# Side-chain replacements in a minibinder against a bacterial nucleotidyltransferase domain

The binder covers a largely helical surface of a bacterial polymerase beta nucleotidyltransferase domain-containing protein, together with an adjoining loop and strand. Nonpolar side chains on this surface lie alongside lysines and glutamines. All structures and binding effects described here are computed, and none has been measured.

Target sequence: MMPDKELIEKILSVMDNYPEIHIVILFGSAARNRLRPDSDIDIAVAGSRMFSSDQKYDMLLSLSEVLARDVDIVDLQAVAGPILQQALCEGLIIKKTSPPILAELIKKMWYNQADMMPYTRRILKARCKRFIHG

Starting binder, 70 residues: PEITKEKIRKLSKSEKDRFIDLIIANEEAASGFLNILKKAKKSSTYEEILLKFADKSPEKALAILRQLQQ

Predicted complex (target, then binder):
């Protein structure tokens, strides 16, 4: 079952005030159409780089006011693989105005899944081996 | 439907691009690639193809990833 069309339209009306945001994903209970009246709404966002705490807080307040609910905002440029994977693979993408940014996020998710990033993985392994082997 | 690990590694750059274009355009080819990915022990085996795929069609690449997660 799909999320409420009015909910999506309200989210997008707020996101129009943030042109630097190119990807918006509704995930969690809202994406699974199991949003309880008192549940937080999980929204993932992405621009070309990480958002500041001030930008994230401003978006949080604007969304919470329009939706009349608590909102949890996740910056996909700032999160680890499990949350990124959850948003991309289980979420509903409601805004995608930059194919290059979506491609970047998909590649980031692939790099986090096992051995897709040989260079990054080799650096991490080398640092761990120095600490372990002493 | 015998795209093997060794055949993919031997593809030239232009052959890889045509392979990706085929996957994007043809559902049978996409299903064949999905089956290869499901059987792969390491996703890094197909790293160059997957990176190019995401760049050419992130939406189709994501659709395949969603099916891999099922």
């Amino acid at each position: 079952m799909m999320p409420d069309k009015e909910l999506i339209e309200k989210i997008l009306s707020v996101m129009d005030n943030y042109p630097e945001i190119h990807i918006v994903i509704l995930f969690g209970s809202a994406a699974r159409n199991r949003l309880r009246p008192d549940s937080d709404i999980d929204i993932a966002v992405a621009g070309s780089r990480m958002f500041s705490s001030d930008q994230k807080y401003d978006m949080l307040l604007s969304l919470s006011e329009v939706l009349a609910r608590d909102v949890d905002i996740v910056d996909l440029q700032a999160v680890a693989g499990p949350i990124l994977q959850q948003a991309l693979c289980e979420g509903l993408i409601i805004k995608k105005t930059s194919p290059p940014i979506l491609a970047e996020l998909i590649k980031k998710m692939w790099y986090n899944q096992a051995d897709m990033m040989p260079y990054t993985r080799r650096i991490l392994k080398a640092r761990c081996k120095r600490f372990i082997h002493g | 439907p015998e795209i093997t690990k060794e055949k993919i590694r031997k593809l030239s750059k232009s052959e890889k691009d045509r392979f990706i274009d085929l996957i994007i355009a043809n559902e049978e080819a996409a299903s064949g690639f999905l089956n290869i990915l499901k059987k792969a022990k390491k996703s890094s085996t197909y790293e160059e193809i997957l990176l190019k795929f995401a760049d050419k069609s992130p939406e189709k690449a994501l659709a395949i990833l969603r099916q891999l997660q099922q």

Binder helix 4 initially lies against target Lys107, Trp110 and Tyr111. Helix 5 runs from target Pro99 and Lys96 past Leu88 and Ile106 to Cys89 and Gln85. All replacements are in the binder, and each step is made on and compared with the template, the best design up to that point.

## Helices 4 and 5 and the scaffold behind them

Step 1 makes D55Y, and the design ranks worse. Binder Asp55 forms a salt bridge with target Lys107, which the neutral tyrosine cannot keep. The ring packs against target Pro99 and Pro100 instead, and the pose shifts. Binder Leu37, Lys38 and Lys42 gain contacts around target Trp110 and Tyr111, but binder Pro58 loses target Pro99 and Ala103, and binder Ala54 loses Trp110. The new packing apparently does not repay these losses.

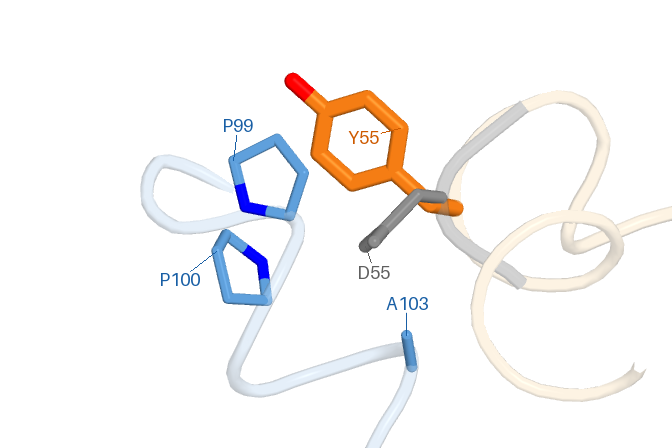
D55Y near target Pro99, Pro100 and Ala103, with the old binder laid onto the new pose, the old side chain gray, the new one orange and target residues blue. In every panel, a dashed line is a polar contact in that particular model; some don't hold up in repeat predictions, and the text doesn't count them.

Step 2 combines E47N, L62K and L65I, and the predicted effect is strongly negative. No reliable pose emerges. In the template, binder Leu62 packs against target Leu88 and Ile106, binder Leu65 meets target Trp110, and binder Glu47 only grazes the surface. A lysine in the nonpolar site of Leu62 is a plausible cause, although its effect is not isolated.

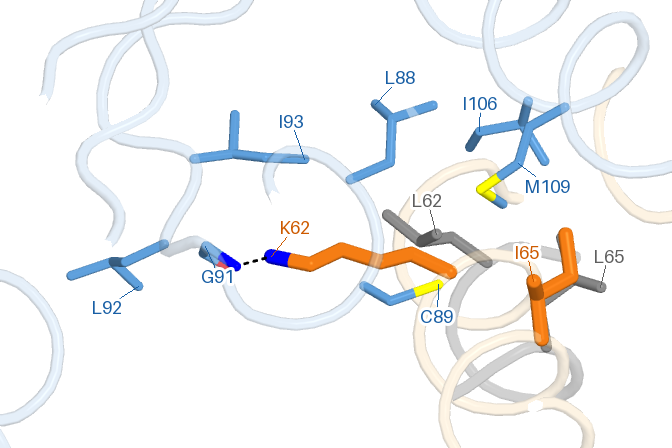
L62K and L65I with target Leu88, Cys89, Gly91, Leu92, Ile93, Ile106 and Met109.

Step 3 introduces K13E, F19Y and K41G, and the result ranks better. Positions 13 and 19 lie in helix 2 and position 41 in a loop, and none touches the target steadily before or after. The only change in contacts is that binder Ala54 leaves target Trp110, which does not explain the gain. All three replacements enter the template.

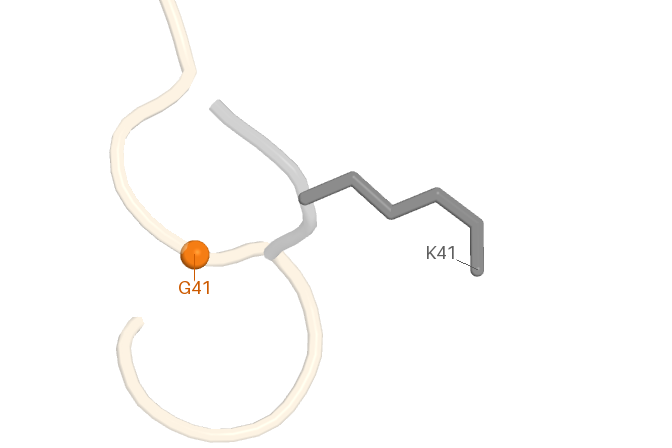
K41G, with no target residue close enough to be drawn.

With L51D, P58R and L65V in step 4, the modelled interface deteriorates sharply, and the binder cannot be placed with confidence. In the template, binder Leu51 packs against target Lys107 and Tyr111, Pro58 against target Pro99, Leu102 and Ala103, and Leu65 against target Met109 and Trp110. Two of these nonpolar side chains become charged. Arginine in particular seems ill suited to the hydrophobic patch that holds the compact proline.

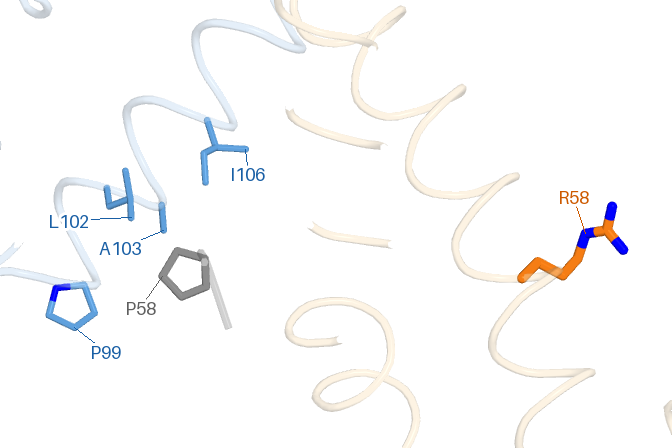
P58R laid onto the earlier pose, beside target Pro99, Leu102, Ala103 and Ile106.

Step 5, comprising E47K, L50K and E59R, is heavily disfavored by the calculation. It too yields no dependable pose. Binder Glu59 pairs with target Lys96 in the template, so arginine would turn an attraction into a repulsion. Binder Leu50, which packs on target Trp110, also becomes charged. Adding three basic residues against a face that already carries lysines may be the shared problem.

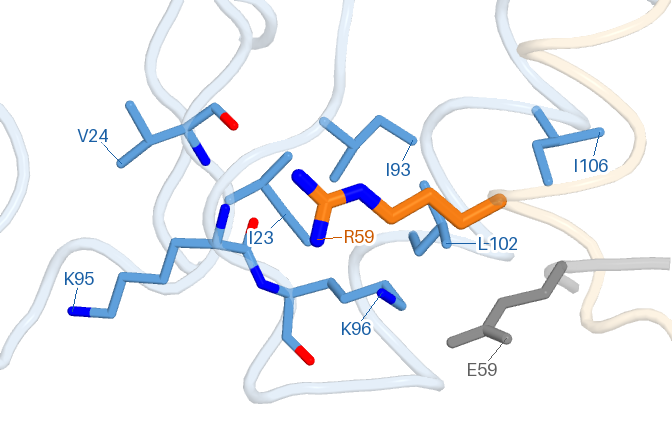
E59R laid onto the earlier pose, with target Ile23, Val24, Ile93, Lys95, Lys96, Leu102 and Ile106.

Step 6 makes L51I, D55E and L62V, and predicted affinity is much lower. Each replacement keeps its chemical class, yet the pose becomes uncertain. Isoleucine and valine branch close to the backbone and suit helices less well than leucine, and valine may fall short of target Leu88 and Ile106. The longer glutamate could also alter the salt bridge to target Lys107. Shape appears to matter as well as chemistry, though the three effects cannot be separated.

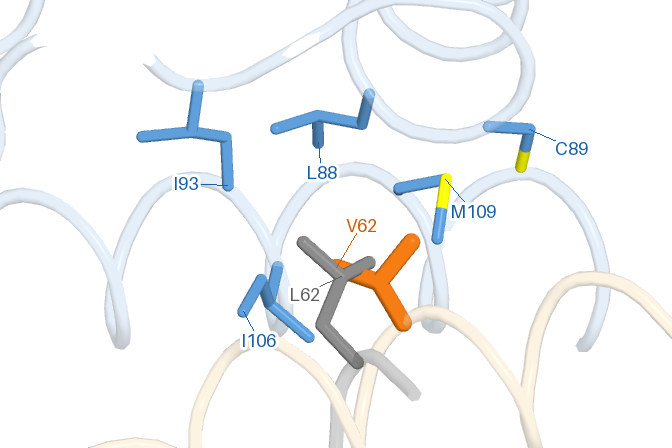
L62V with target Leu88, Cys89, Ile93, Ile106 and Met109.

After I8V, E59D and L65V in step 7, the ranking is essentially unchanged. The pose shifts, but binder Asp59 keeps the salt bridge with target Lys96, and binder Val65 retains target Met109 while losing Trp110. Position 8, in helix 1, stays away from the target. Valine is tolerated at 65 in this setting, which points toward L51D or P58R as the source of the loss in step 4. The template is kept.

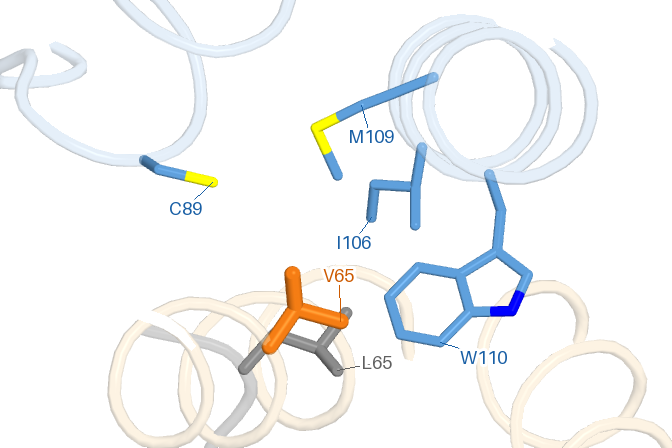
L65V with target Cys89, Ile106, Met109 and Trp110.

## The loop and helix residues around target Trp110

Step 8 tests E47M alone, and the predicted effect is negative. Binder Glu47, in helix 4, makes only marginal contact with target Trp110 and Tyr111, whereas methionine packs against Trp110. Binder Asp55 also gains packing with target Lys107. These added contacts do not account for the decline. The glutamate's charge or hydrogen-bonding capacity may be worth more at this edge than extra nonpolar surface.

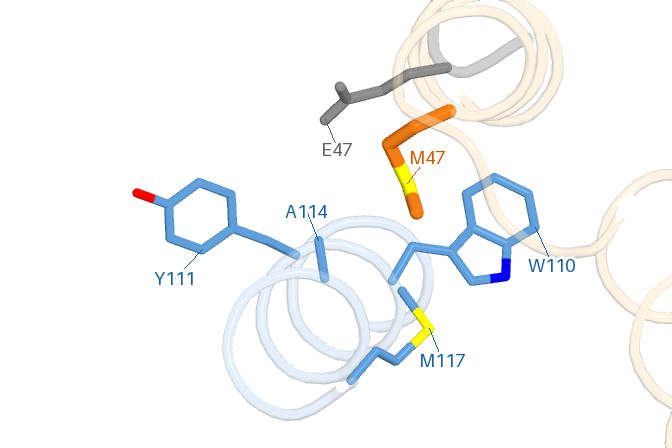
E47M with target Trp110, Tyr111, Ala114 and Met117.

In step 9, Y46M is favored by the calculation. Neither tyrosine nor methionine at this helix 4 position contacts the target steadily, so any benefit is presumably indirect, perhaps through the packing of the binder itself. Met46 is carried forward.

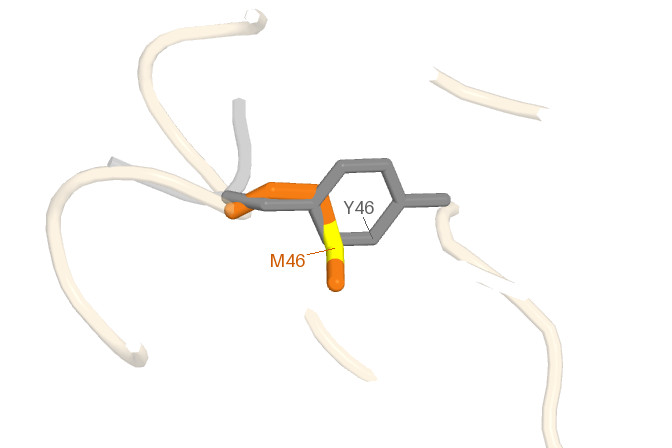
Y46M, with no target residue near enough to be shown.

Step 10 brings together K42E, E59Q and R66P, and the design ranks far worse. In the template, Lys42 on a binder loop hydrogen-bonds to the backbone of target Trp110 and packs against Trp110, Gln113, Ala114 and Met117. In the shifted pose, Glu42 instead meets target Pro118 and forms a salt bridge with Arg122. Binder Gln59 touches target Ile93 and has a hydrogen bond to Lys96 in place of the salt bridge.

Binder Arg66 hydrogen-bonds to the backbone of target Leu88 and Gly91 and packs on Cys89. Proline keeps none of these contacts and probably distorts helix 5, where binder Gln69 also loses Cys89. The new salt bridge thus comes at the expense of several established interactions.

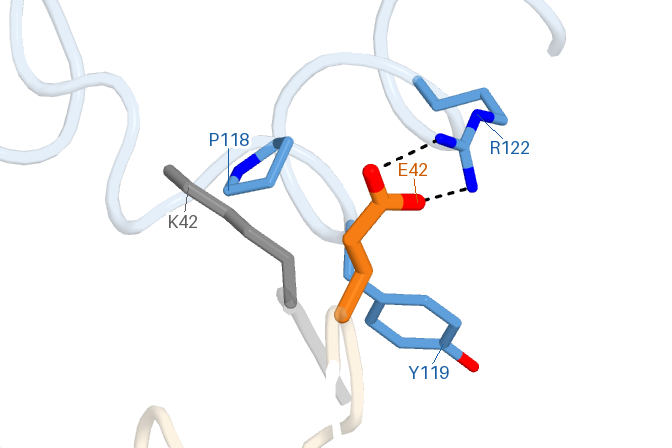
K42E with target Pro118, Tyr119 and Arg122, the old binder laid onto the new pose.

For K42W, E47I and L62I in step 11, predicted affinity drops steeply, and no credible pose is found. Binder Lys42 and Glu47, which both pack on target Trp110, give way to bulky hydrophobic residues, while the leucine facing target Leu88 and Ile106 changes shape. This is the third substitute for binder Leu62 to accompany the loss of a clear pose, always in combination with other replacements.

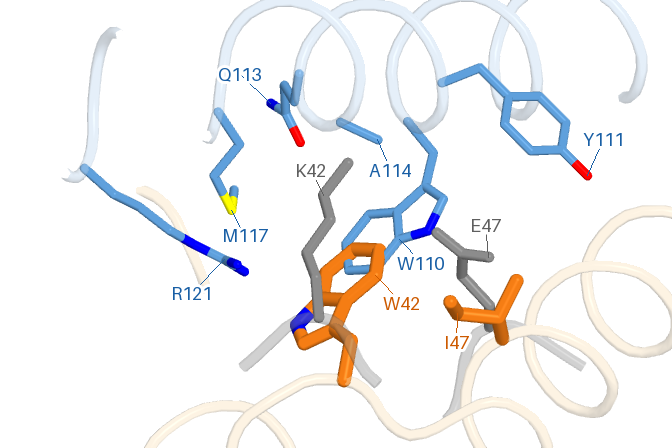
K42W and E47I laid onto the earlier pose, with target Trp110, Tyr111, Gln113, Ala114, Met117 and Arg121.

Step 12 applies E47D, L65F and R66L, and the modelled interface deteriorates greatly. Binder Phe65 extends the leucine's contacts with target Met109 and Trp110 to Leu88, Cys89 and Ile106. However, binder Leu66 cannot make the arginine's hydrogen bonds and only brushes target Ile93, and binder Asp47 leaves Trp110. As the pose shifts, binder Ala54 gains target Lys107, but binder Lys42 loses packing on Trp110 and Gln113, and Leu62 loses Leu88. The larger ring may displace its neighbors more than it complements them.

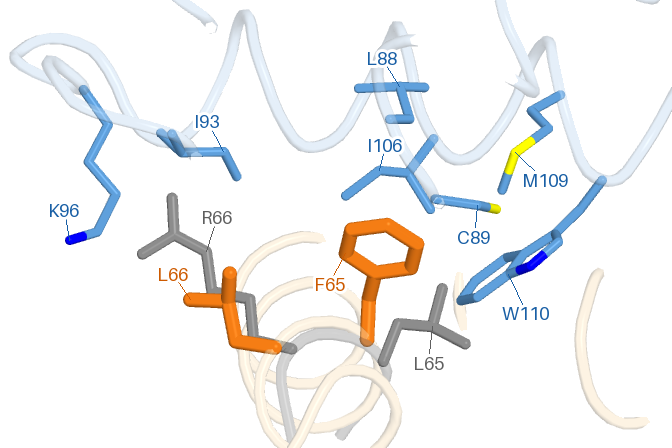
L65F and R66L with target Leu88, Cys89, Ile93, Lys96, Ile106, Met109 and Trp110, the old binder laid onto the new pose.

Step 13 consists of K42R, L51W and D55F and is strongly disfavored by the calculation. The pose moves, and binder Arg42, despite keeping the charge, packs only on target Tyr111. Binder Trp51 spreads over target Pro100, Ala103, Glu104 and Lys107, hydrogen-bonding to Glu104. Binder Phe55 trades the Lys107 salt bridge for target Pro99 and Pro100, and binder Pro58 loses Pro99 and Ala103, both as in step 1. Binder Ala54 gains packing, and the Arg66 hydrogen bond to target Gly91 moves to Cys89. An aromatic ring at 55 again seems to compete with Pro58 for the same patch.

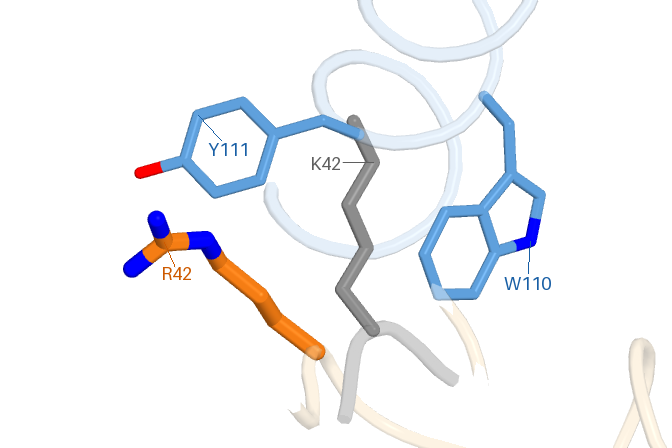
K42R with target Trp110 and Tyr111, the old binder laid onto the new pose.

Step 14 makes K42D alone, and the predicted effect is large and negative. The model no longer settles on a pose. Aspartate is much shorter than lysine and, when charged, has no side-chain donor for the backbone carbonyl of target Trp110. Backbone carbonyls near the end of a helix also tend to favor a positive partner. This single replacement shows that the modelled interface depends heavily on binder position 42.

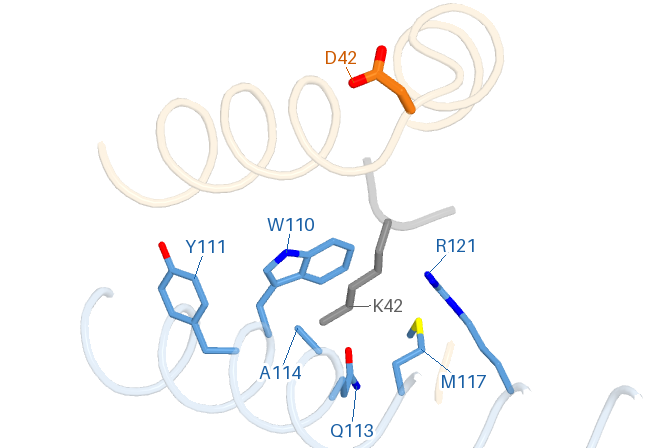
K42D laid onto the earlier pose, with target Trp110, Tyr111, Gln113, Ala114, Met117 and Arg121.

## The end of helix 5 and the loop near target Gln113

With L50V, L68F and Q69N in step 15, the modelled interface improves. Binder Val50 keeps the leucine's packing on target Trp110, and position 68 still only skims that ring. Binder Asn69 stays against target Cys89 but hydrogen-bonds to Gln113, where the longer glutamine bonds to Gln85. This exchange of partners may contribute, although no replacement can be credited alone. All three join the template.

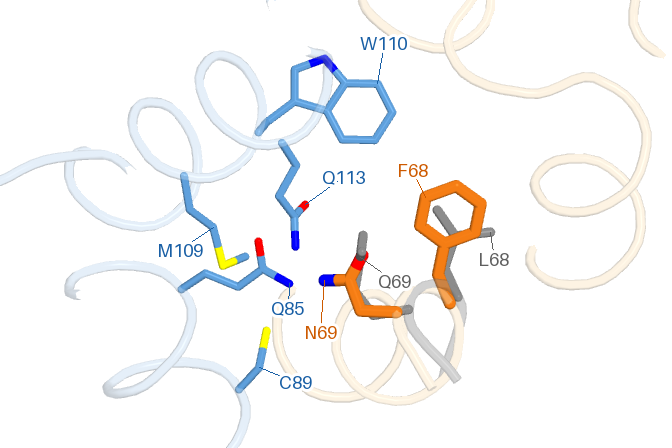
Q69N and L68F with target Gln85, Cys89, Met109, Trp110 and Gln113.

Step 16 repeats K42D on the updated template, and the variant ranks far worse. Here binder Lys42 hydrogen-bonds to target Gln113 as well as the Trp110 backbone, whereas Asp42 makes no lasting contact. Binder Glu47 gives up its packing and hydrogen bond with Trp110 for a bond to target Tyr111, and binder Leu65 loses target Met109. New packing by binder Met46 on Trp110 and Ala54 on Lys107 does not appear to compensate.

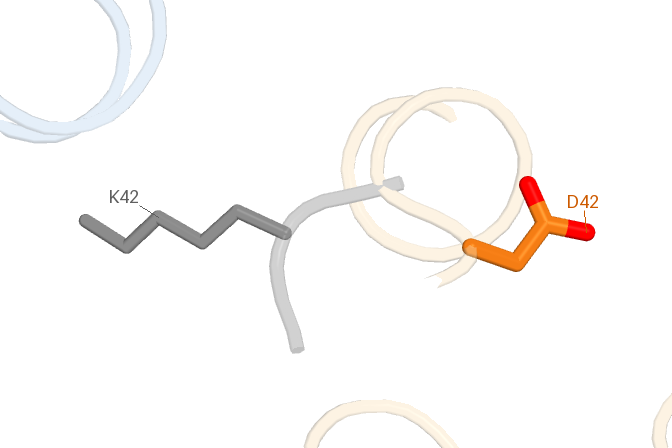
K42D with the old binder laid onto the new pose and no target residue within drawing range.

## The interface as a whole

The best design is that of step 15, carrying K13E, F19Y, K41G, Y46M, L50V, L68F and Q69N. It ranks far better than the starting binder, and its interface is predicted with confidence.

Final binder: PEITKEKIRKLSESEKDRYIDLIIANEEAASGFLNILKKAGKSSTMEEIVLKFADKSPEKALAILRQFNQ

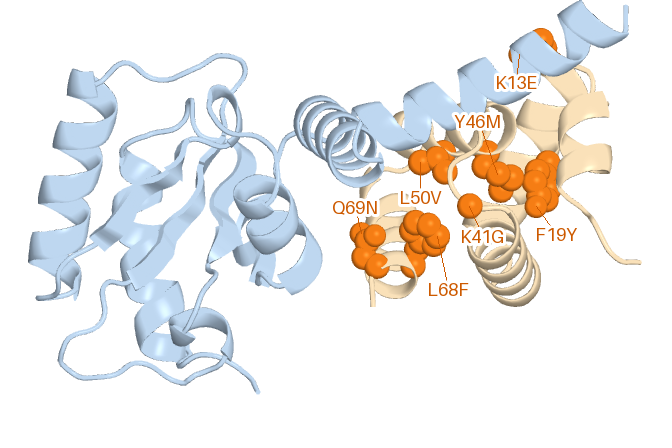
The final complex, with the target pale blue, the binder pale orange and side chains that differ from the start as orange spheres.

The predictions favor a binder that surrounds target Trp110 with nonpolar side chains, here Leu37, Val50 and Leu65, and with hydrogen bonds from Lys42 and Glu47. Lysine at binder position 42 has the clearest support, followed by Asp55 opposite target Lys107 and Glu47, each tested by single replacement.

Evidence from combined replacements favors compact Pro58 against target Pro99, Leu102 and Ala103, Leu51 against Lys107, and Leu62 against Leu88 and Ile106. It also supports Arg66 as a donor to the target backbone, either acidic residue at 59 near target Lys96, and a small amide at 69 within reach of target Gln113.

The calculation disfavors an acid at 42 and an aromatic ring at 55. Designs that put charges into the nonpolar patches, proline at 66 or larger aromatics at 51 or 65 also rank much worse, though those replacements are never isolated. Extra hydrophobic contact is no guarantee of higher predicted affinity: the favored designs preserve the main contacts and vary the rim and the scaffold behind it.